# Fitting a nanobody to Giardia ribosomal protein L38E

A surface that mixes acidic, basic and hydrophobic side chains is a difficult one to bind, because a partner must cover the greasy patches without stranding charges away from water. The largely helical site considered here, on the large-subunit ribosomal protein L38E of Giardia intestinalis, posed that problem for a 113-residue nanobody. All structures and binding effects described here were computed, not measured.

Target sequence: MPNTITEENLMKMIADGRGKRLVVKSYSTGRLQGKVKLKLRTSKYLYTLTVPNADDAKSIVKGCKDKVEVQYVNDSE

Starting nanobody: QVQLVESGGGLVQPGRSLRLSCAASGYTSYLFYWAWYRQAPGKQRELVASITYVGSTEYADSVKGRFTISRDNGKNTVYLQMNSLKPEDTAVYYCNVGYKRYWGQGTQVTVSS

A model of the two together, with the target as the first chain:
């Protein structure tokens, strides 16, 4: 089960140098259609934030991409 | 909805300084990207400076060394300190939050003798 995280705590972790990779997973169908999950992979845990749309996800990624490797999955771009 | 209020524009002589402010209010998620863009007559809107939550900044080449972007997270405010202003800096300056998502109304900066 992924650990749920808030926007603020996700960004604090990234700013502190915690996290190996930020995975951006977009949903084009289903109950999550239009939503994006941002998953921060650390050495122990996967922390997950769900945002309501791609624009929110882009804003978060742009705010932190210089500090963490970003990976897109399921054609999120 | 986020509301952005810009201030600090005006008419100044070349070589002088101005400080622009942009305060965010209303319902906000934690917005992690702030920028100033500018648009001169007949030109496309261009990035002037940006700052991220983690402190990374970016500047247009034409303003490096003269302009400084900063933010005060406690006041939800971003600033643009503009030193050594040139006539080429004349433009409407727009505050942007959320990477092109939310925009202020613009404030006019005119640098002329």
């Amino acid at each position: 089960m992924p650990n749920t995280i808030t926007e603020e705590n996700l960004m604090k972790m990234i700013a502190d140098g915690r996290g190996k990779r930020l995975v951006v997973k977009s949903y084009s169908t289903g109950r999550l259609q239009g939503k994006v999950k941002l998953k921060l992979r650390t050495s122990k845990y996967l922390y997950t934030l769900t945002v309501p749309n791609a624009d929110d996800a882009k804003s978060i990624v742009k705010g932190c991409k210089d500090k963490v490797e970003v990976q897109y999955v399921n054609d999120s771009e | 909805q986020v509301q952005l209020v810009e201030s600090g524009g005006g008419l100044v002589q070349p070589g002088r300084s101005l400080r622009l402010s942009c305060a965010a209010s209303g319902y906000t998620s934690y917005l992690f990207y702030w920028a100033w863009y500018r648009q001169a007559p007949g030109k496309q809107r261009e990035l002037v400076a940006s700052i991220t939550y983690v402190g990374s900044t970016e500047y247009a080449d034409s303003v490096k060394g003269r302009f400084t972007i900063s933010r005060d997270n406690g006041k939800n405010t971003v600033y643009l300190q503009m030193n050594s202003l040139k006539p080429e800096d004349t433009a409407v300056y727009y505050c942007n939050v959320g990477y092109k998502r939310y925009w202020g109304q613009g404030t006019q900066v005119t640098v002329s003798s």

Residues are numbered sequentially along each chain, not by an antibody scheme. Each trial modified the current lead, the best design up to that point. The first lead was the starting nanobody, which could not be placed reliably on the target.

## Trial 1: G98→H

G98→H made for an essentially unchanged binder in the prediction. Histidine gave CDR3 a side chain capable of hydrogen bonding, but neither version settled into a credible complex, and the starting design stayed.

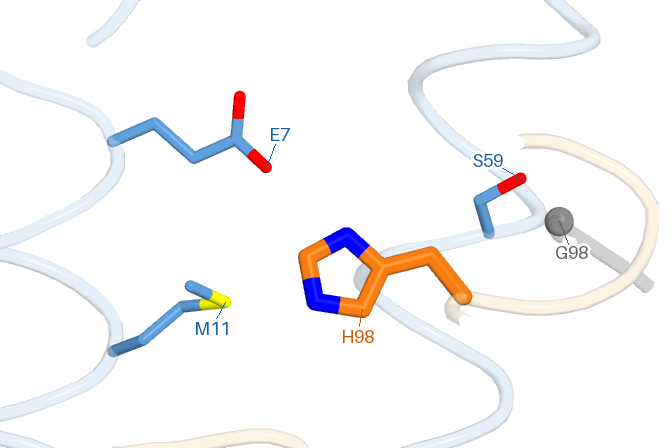
G98→H near target E7, M11 and S59, with the old side chain in gray, the new one in orange and target residues in blue. In every panel, a dashed line is a polar contact in that particular model; only those that persist from model to model count as bonds in the text.

## Trial 2: Y30→F + Y33→F + Y53→K + S56→D

In the Y30→F + Y33→F + Y53→K + S56→D variant, the predicted interaction was weakened. CDR1 lost hydroxyls and CDR2 gained charges, but without a trustworthy pose, no contact explained the decline.

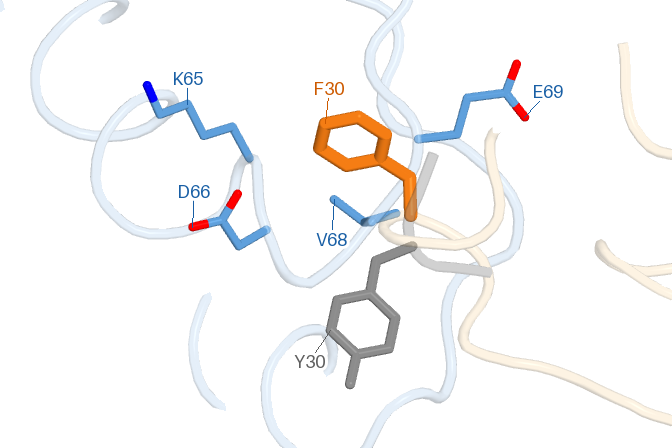
Y30→F near target K65, D66, V68 and E69, with the old binder laid onto the new pose.

## Trial 3: Y33→T

Given Y33→T, the nanobody was expected to bind less well. A small, branched side chain replaced a CDR1 ring, and the binding mode remained undefined, so the cause was unclear.

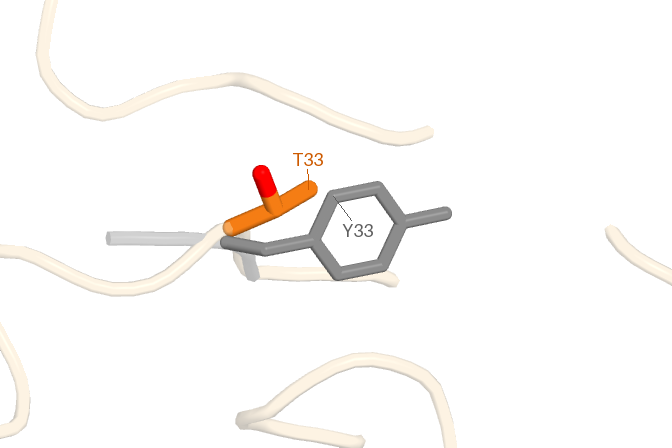
Y33→T, with the old binder laid onto the new pose and no target residue close enough to draw.

## Trial 4: S29→R + Y33→F + G98→H + Y99→D

S29→R + Y33→F + G98→H + Y99→D made for a much better predicted binder, which became the current lead. A defined interface appeared. In CDR1, R29 formed a salt bridge with target E7, and F33 lay against target K62. In CDR3, H98 hydrogen-bonded to target S59, and D99 paired with the charge of target K62.

Complementary charges on separate helices plausibly fixed the orientation. No single substitution could take the credit, and H98 alone had already proved insufficient.

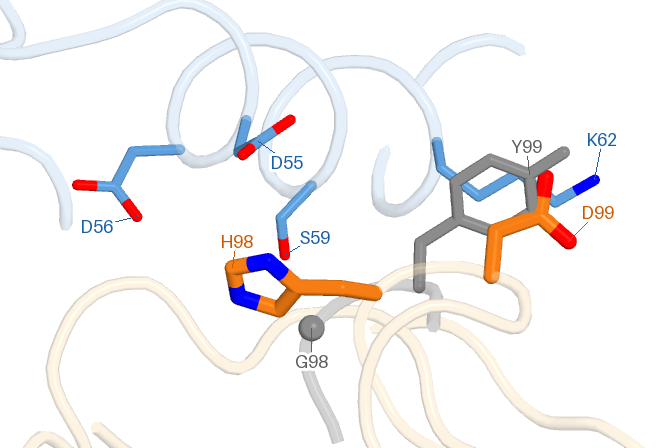
Y99→D and G98→H beside target D55, D56, S59 and K62.

## Trial 5: F33→Y + T52→Y + V54→E + H98→G

With F33→Y + T52→Y + V54→E + H98→G, the modelled interaction was greatly weakened, and no reliable pose remained. In the lead's CDR2, T52 had rested on target G63, while V54 nestled among target A15, C64 and K67. Tyrosine may have crowded the former spot, and glutamate may have been costly to bury in the latter. The variant also removed the histidine that bonded to target S59 and altered the ring against target K62, so the blame could not be apportioned.

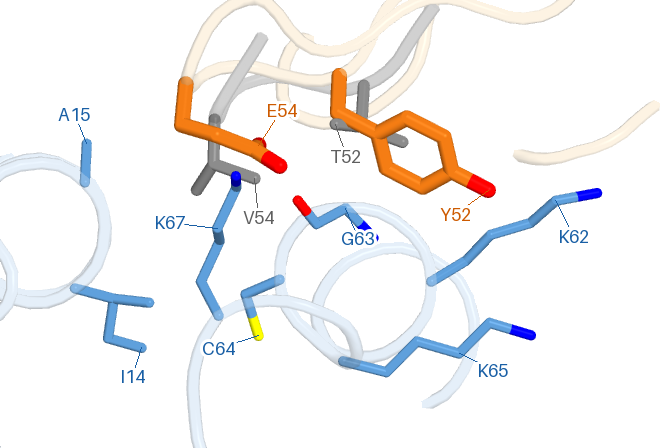
V54→E and T52→Y with target I14, A15, K62, G63, C64, K65 and K67.

## Trial 6: T28→E

Carrying T28→E, the nanobody was predicted to bind far worse. T28, in CDR1, had made no persistent contact, yet glutamate there left the complex undefined. An added negative charge beside binder R29 may have disturbed its pairing with target E7.

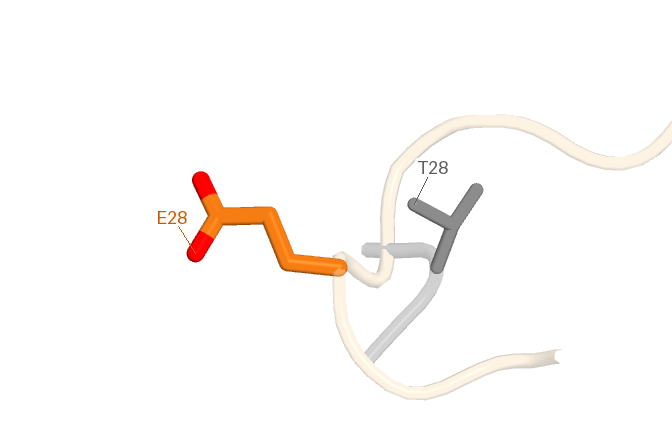
T28→E laid onto the earlier design's pose, with no target residue close enough to draw.

## Trial 7: F33→K

F33→K made for a far poorer binder in the calculation. The phenylalanine had offered target K62 a flat, uncharged surface, suitable for a lysine's hydrocarbon stem. The substitution removed the ring and probably brought like charges together, and a dependable pose was no longer found.

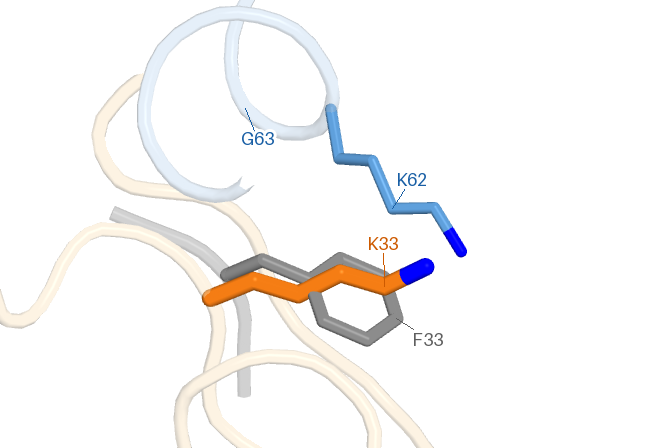
F33→K beside target K62 and G63.

## Trial 8: W34→M

In the W34→M variant, the predicted interaction was strengthened, and this became the current lead. Neither side chain at this CDR1 position touched the target consistently, and the differences lay elsewhere. Binder R29 gained packing and a salt bridge with target D56, and binder Y53 reached target A15, while binder Y30 gave up its packing against target E7, V51 and P52. The smaller, more flexible methionine presumably allowed the loops to settle differently.

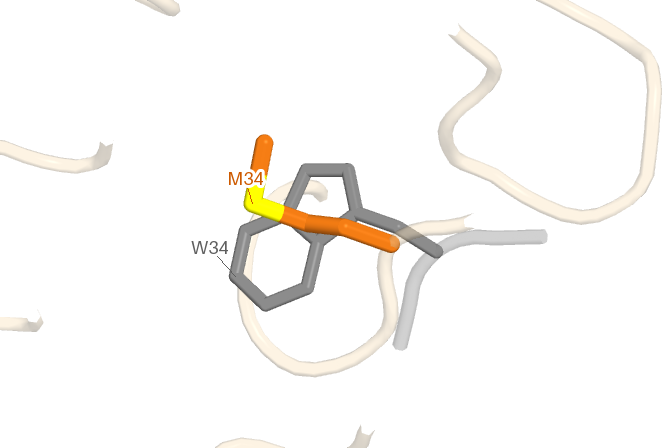
W34→M, with no target residue close enough to draw.

## Trial 9: T28→E

Given T28→E, the new lead was expected to bind much less well. T28 now grazed target E7, which made repulsion between carboxylates a reasonable explanation for the variant's failure to dock convincingly.

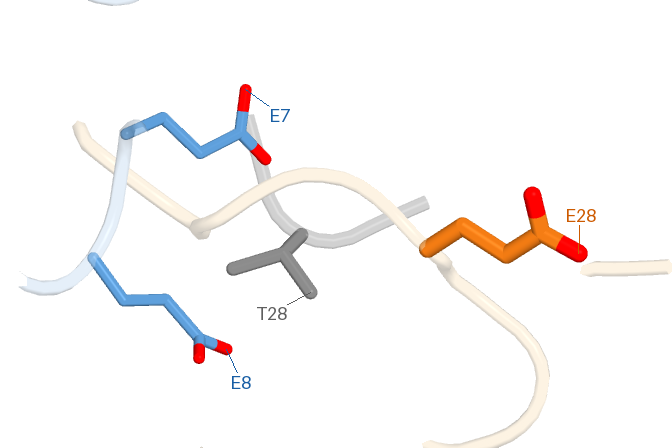
T28→E laid onto the earlier design's pose, near target E7 and E8.

## Trial 10: R29→S

R29→S made for a much weaker predicted binder. The arginine had lain against target E7 and D56, forming salt bridges with both and a backbone hydrogen bond to E7. Serine had neither the reach nor the charge to span those acids, and the pose became uncertain. This lone reversion showed that the current lead depended on R29.

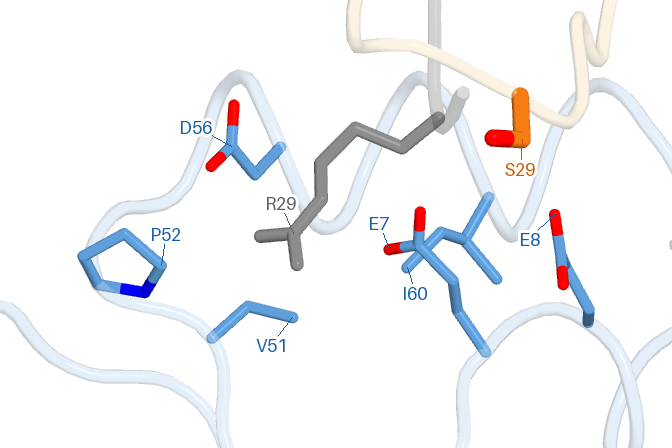
R29→S laid onto the earlier design's pose, among target E7, E8, V51, P52, D56 and I60.

## Trial 11: T52→S

With T52→S, the computed interaction was strengthened, and the substitution was carried forward. Both residues sat against target G63, so the contacts did not explain the gain. Glycine leaves a helix backbone exposed, and shedding threonine's methyl group may have let CDR2 fit that surface more comfortably.

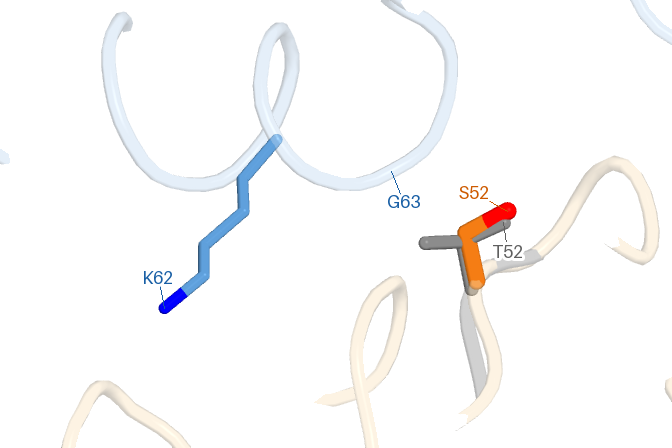
T52→S beside target K62 and G63.

## Trial 12: F33→W + Y53→S + H98→N + D99→Y

Given F33→W + Y53→S + H98→N + D99→Y, the nanobody was predicted to bind far worse. Binder Y53 had covered target M11, K12 and A15, a surface too broad for serine. Target K62 lost its acidic partner and faced a bulkier ring, while the histidine that bonded to target D55 and S59 became a shorter amide. Any of these could have contributed to the loss of a defined complex.

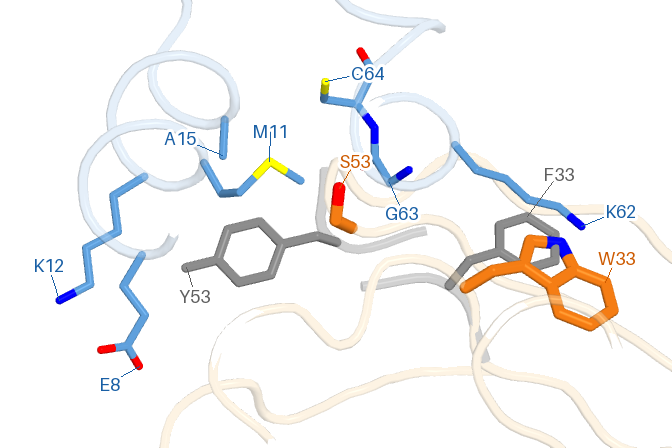
Y53→S and F33→W laid onto the earlier design's pose, near target residues including M11, K12, A15 and K62.

## Trial 13: T28→E

In the T28→E variant of the current lead, the modelled interaction was sharply weakened. T28 now lay against target E8, and glutamate again left no credible pose. The same result in three backgrounds suggested that the acidic E7–E8 stretch of the target disfavored another negative charge nearby.

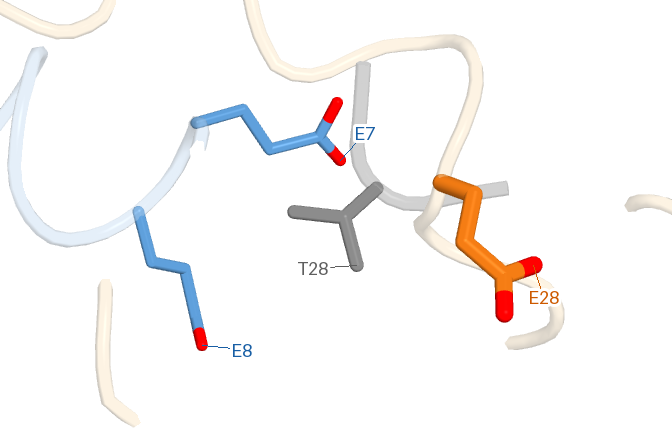
T28→E beside target E7 and E8, with the variant laid onto the earlier design's pose.

## Trial 14: Y30→I

Y30→I made for a far worse binder in the prediction. This CDR1 tyrosine had hydrogen-bonded to target D56. Isoleucine is shorter and has no side-chain donor, which may explain why the variant could not be placed, although losing the ring could also have reshaped the loop.

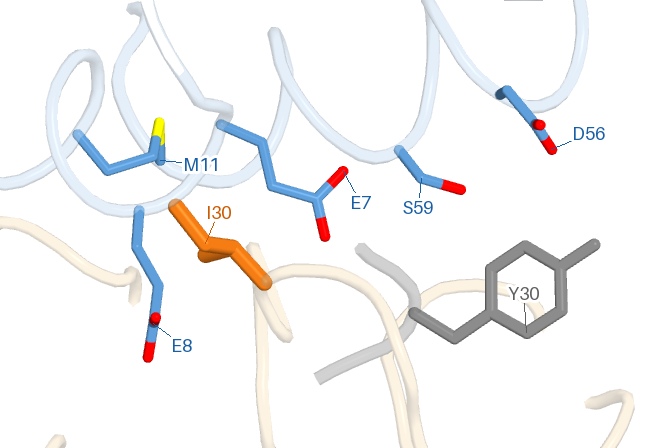
Y30→I laid onto the earlier design's pose, near target E7, E8, M11, D56 and S59.

## Trial 15: F33→T

With F33→T, the predicted interaction was greatly weakened. The ring's contact with target K62 gave way to an undefined binding mode. Threonine, unlike the lysine tried earlier, brought no charge, so losing the broad aromatic surface appeared to be damaging in itself.

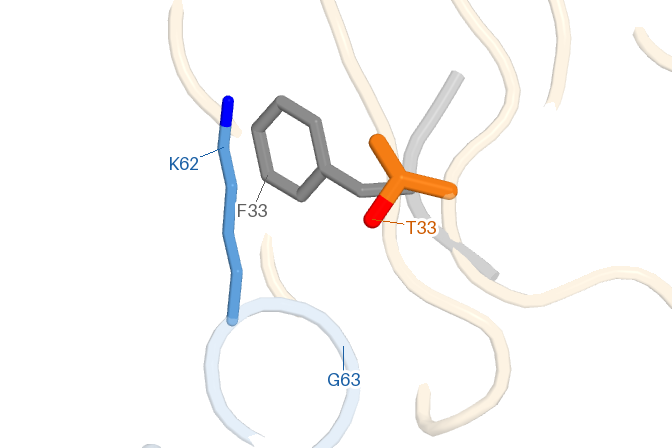
F33→T beside target K62 and G63.

## Trial 16: T28→I + R29→Q + F33→Y + Y53→N

Carrying T28→I + R29→Q + F33→Y + Y53→N, the nanobody was expected to bind much more weakly, and it docked unreliably. Glutamine could not reproduce the arginine's salt bridges to target E7 and D56, and asparagine offered little to cover target M11, K12 and A15. Those losses seemed sufficient, leaving the effects of isoleucine near target E8 and tyrosine near target K62 unresolved.

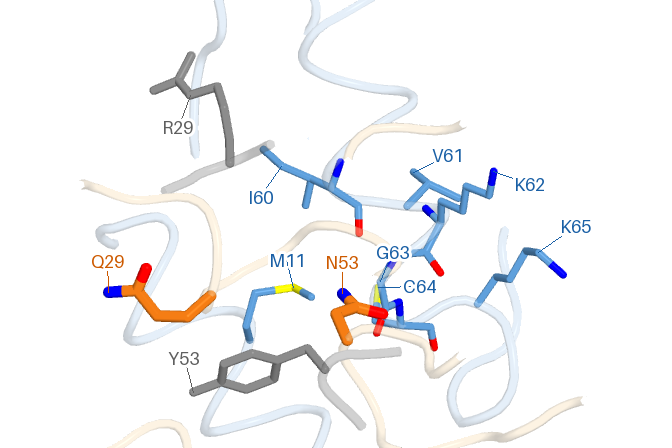
R29→Q and Y53→N laid onto the earlier design's pose, with target M11 and I60 through K65.

## Trial 17: D99→H

D99→H made for a much poorer predicted binder. A pose survived, but the salt bridge from CDR3 to target K62 dwindled to a glancing contact, and binder V54 lost its packing against target I14. A mostly neutral histidine apparently could not stand in for the carboxylate.

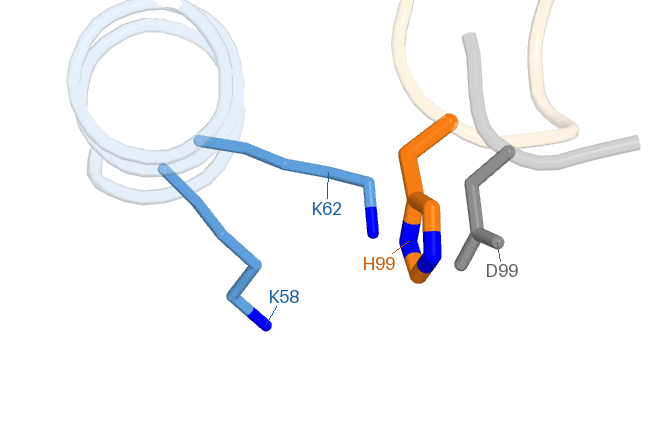
D99→H near target K58 and K62.

## Trial 18: Y53→E

In the Y53→E variant, the computed interaction was severely weakened. The tyrosine had spread across target M11, K12 and A15 while its backbone hydrogen-bonded to that of target G63. Glutamate left no dependable pose despite the nearby lysine, suggesting that this patch rewarded nonpolar coverage more than charge pairing.

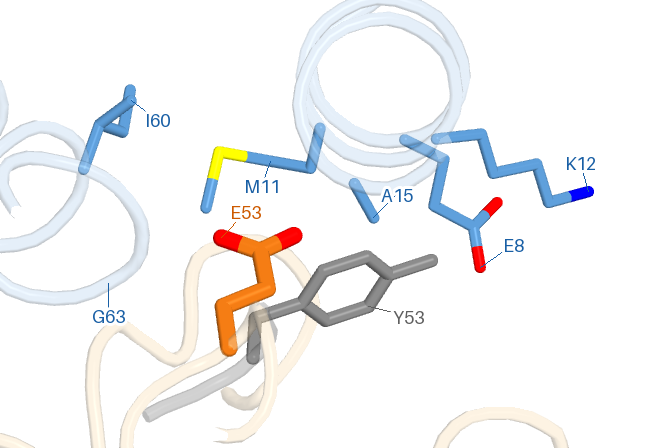
Y53→E laid onto the earlier design's pose, among target E8, M11, K12, A15, I60 and G63.

## Trial 19: S52→G

Given S52→G, the nanobody was predicted to bind far worse. Serine had rested against target G63, whereas glycine only brushed target K62 and G63, and new packing between binder H98 and target D55 did not compensate. Removing the side chain probably left a gap or loosened CDR2, so smaller was better here only as far as serine.

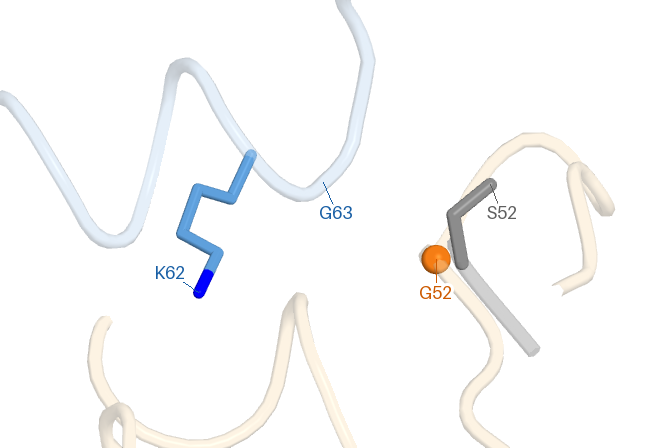
S52→G beside target K62 and G63.

## What this target wants from a binder

The best design came from trial 11 and carried S29→R + Y33→F + W34→M + T52→S + G98→H + Y99→D. It was predicted to bind far better than the start, although its interface was modelled with only moderate confidence.

Final nanobody: QVQLVESGGGLVQPGRSLRLSCAASGYTRYLFFMAWYRQAPGKQRELVASISYVGSTEYADSVKGRFTISRDNGKNTVYLQMNSLKPEDTAVYYCNVHDKRYWGQGTQVTVSS

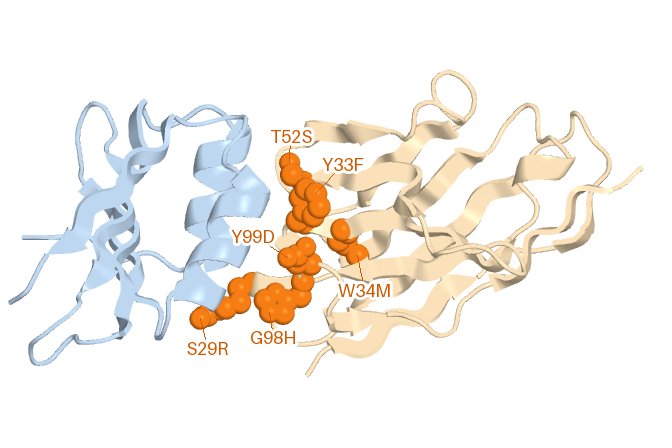
The final complex, with the target in pale blue, the binder in pale orange and side chains that differ from the start as orange spheres.

The predictions favored matched charges: arginine at binder position 29 between target E7 and D56, and aspartate at binder position 99 against target K62. They also favored aromatic residues in the binder, with F33 against target K62, Y53 over target M11, K12 and A15, and Y30 hydrogen-bonding to target D56. Serine was the best residue tried at binder position 52, facing target G63, and methionine at binder position 34 seemed to help indirectly.

Other contacts were not tested singly in a docked design. Binder H98 hydrogen-bonded to target D55 and S59, and binder S56 to target D66. Binder F32 covered target E7, M11 and I60, while binder V54 fitted among target I14, A15, C64 and K67.

The predictions disfavored glutamate at binder positions 28 and 53, loss of the charge at 29 or 99, loss of the ring at 30 or 33, and glycine at 52. They favored a binder that answered the target's charges locally and kept uncharged, well-sized side chains against the helix surfaces between them.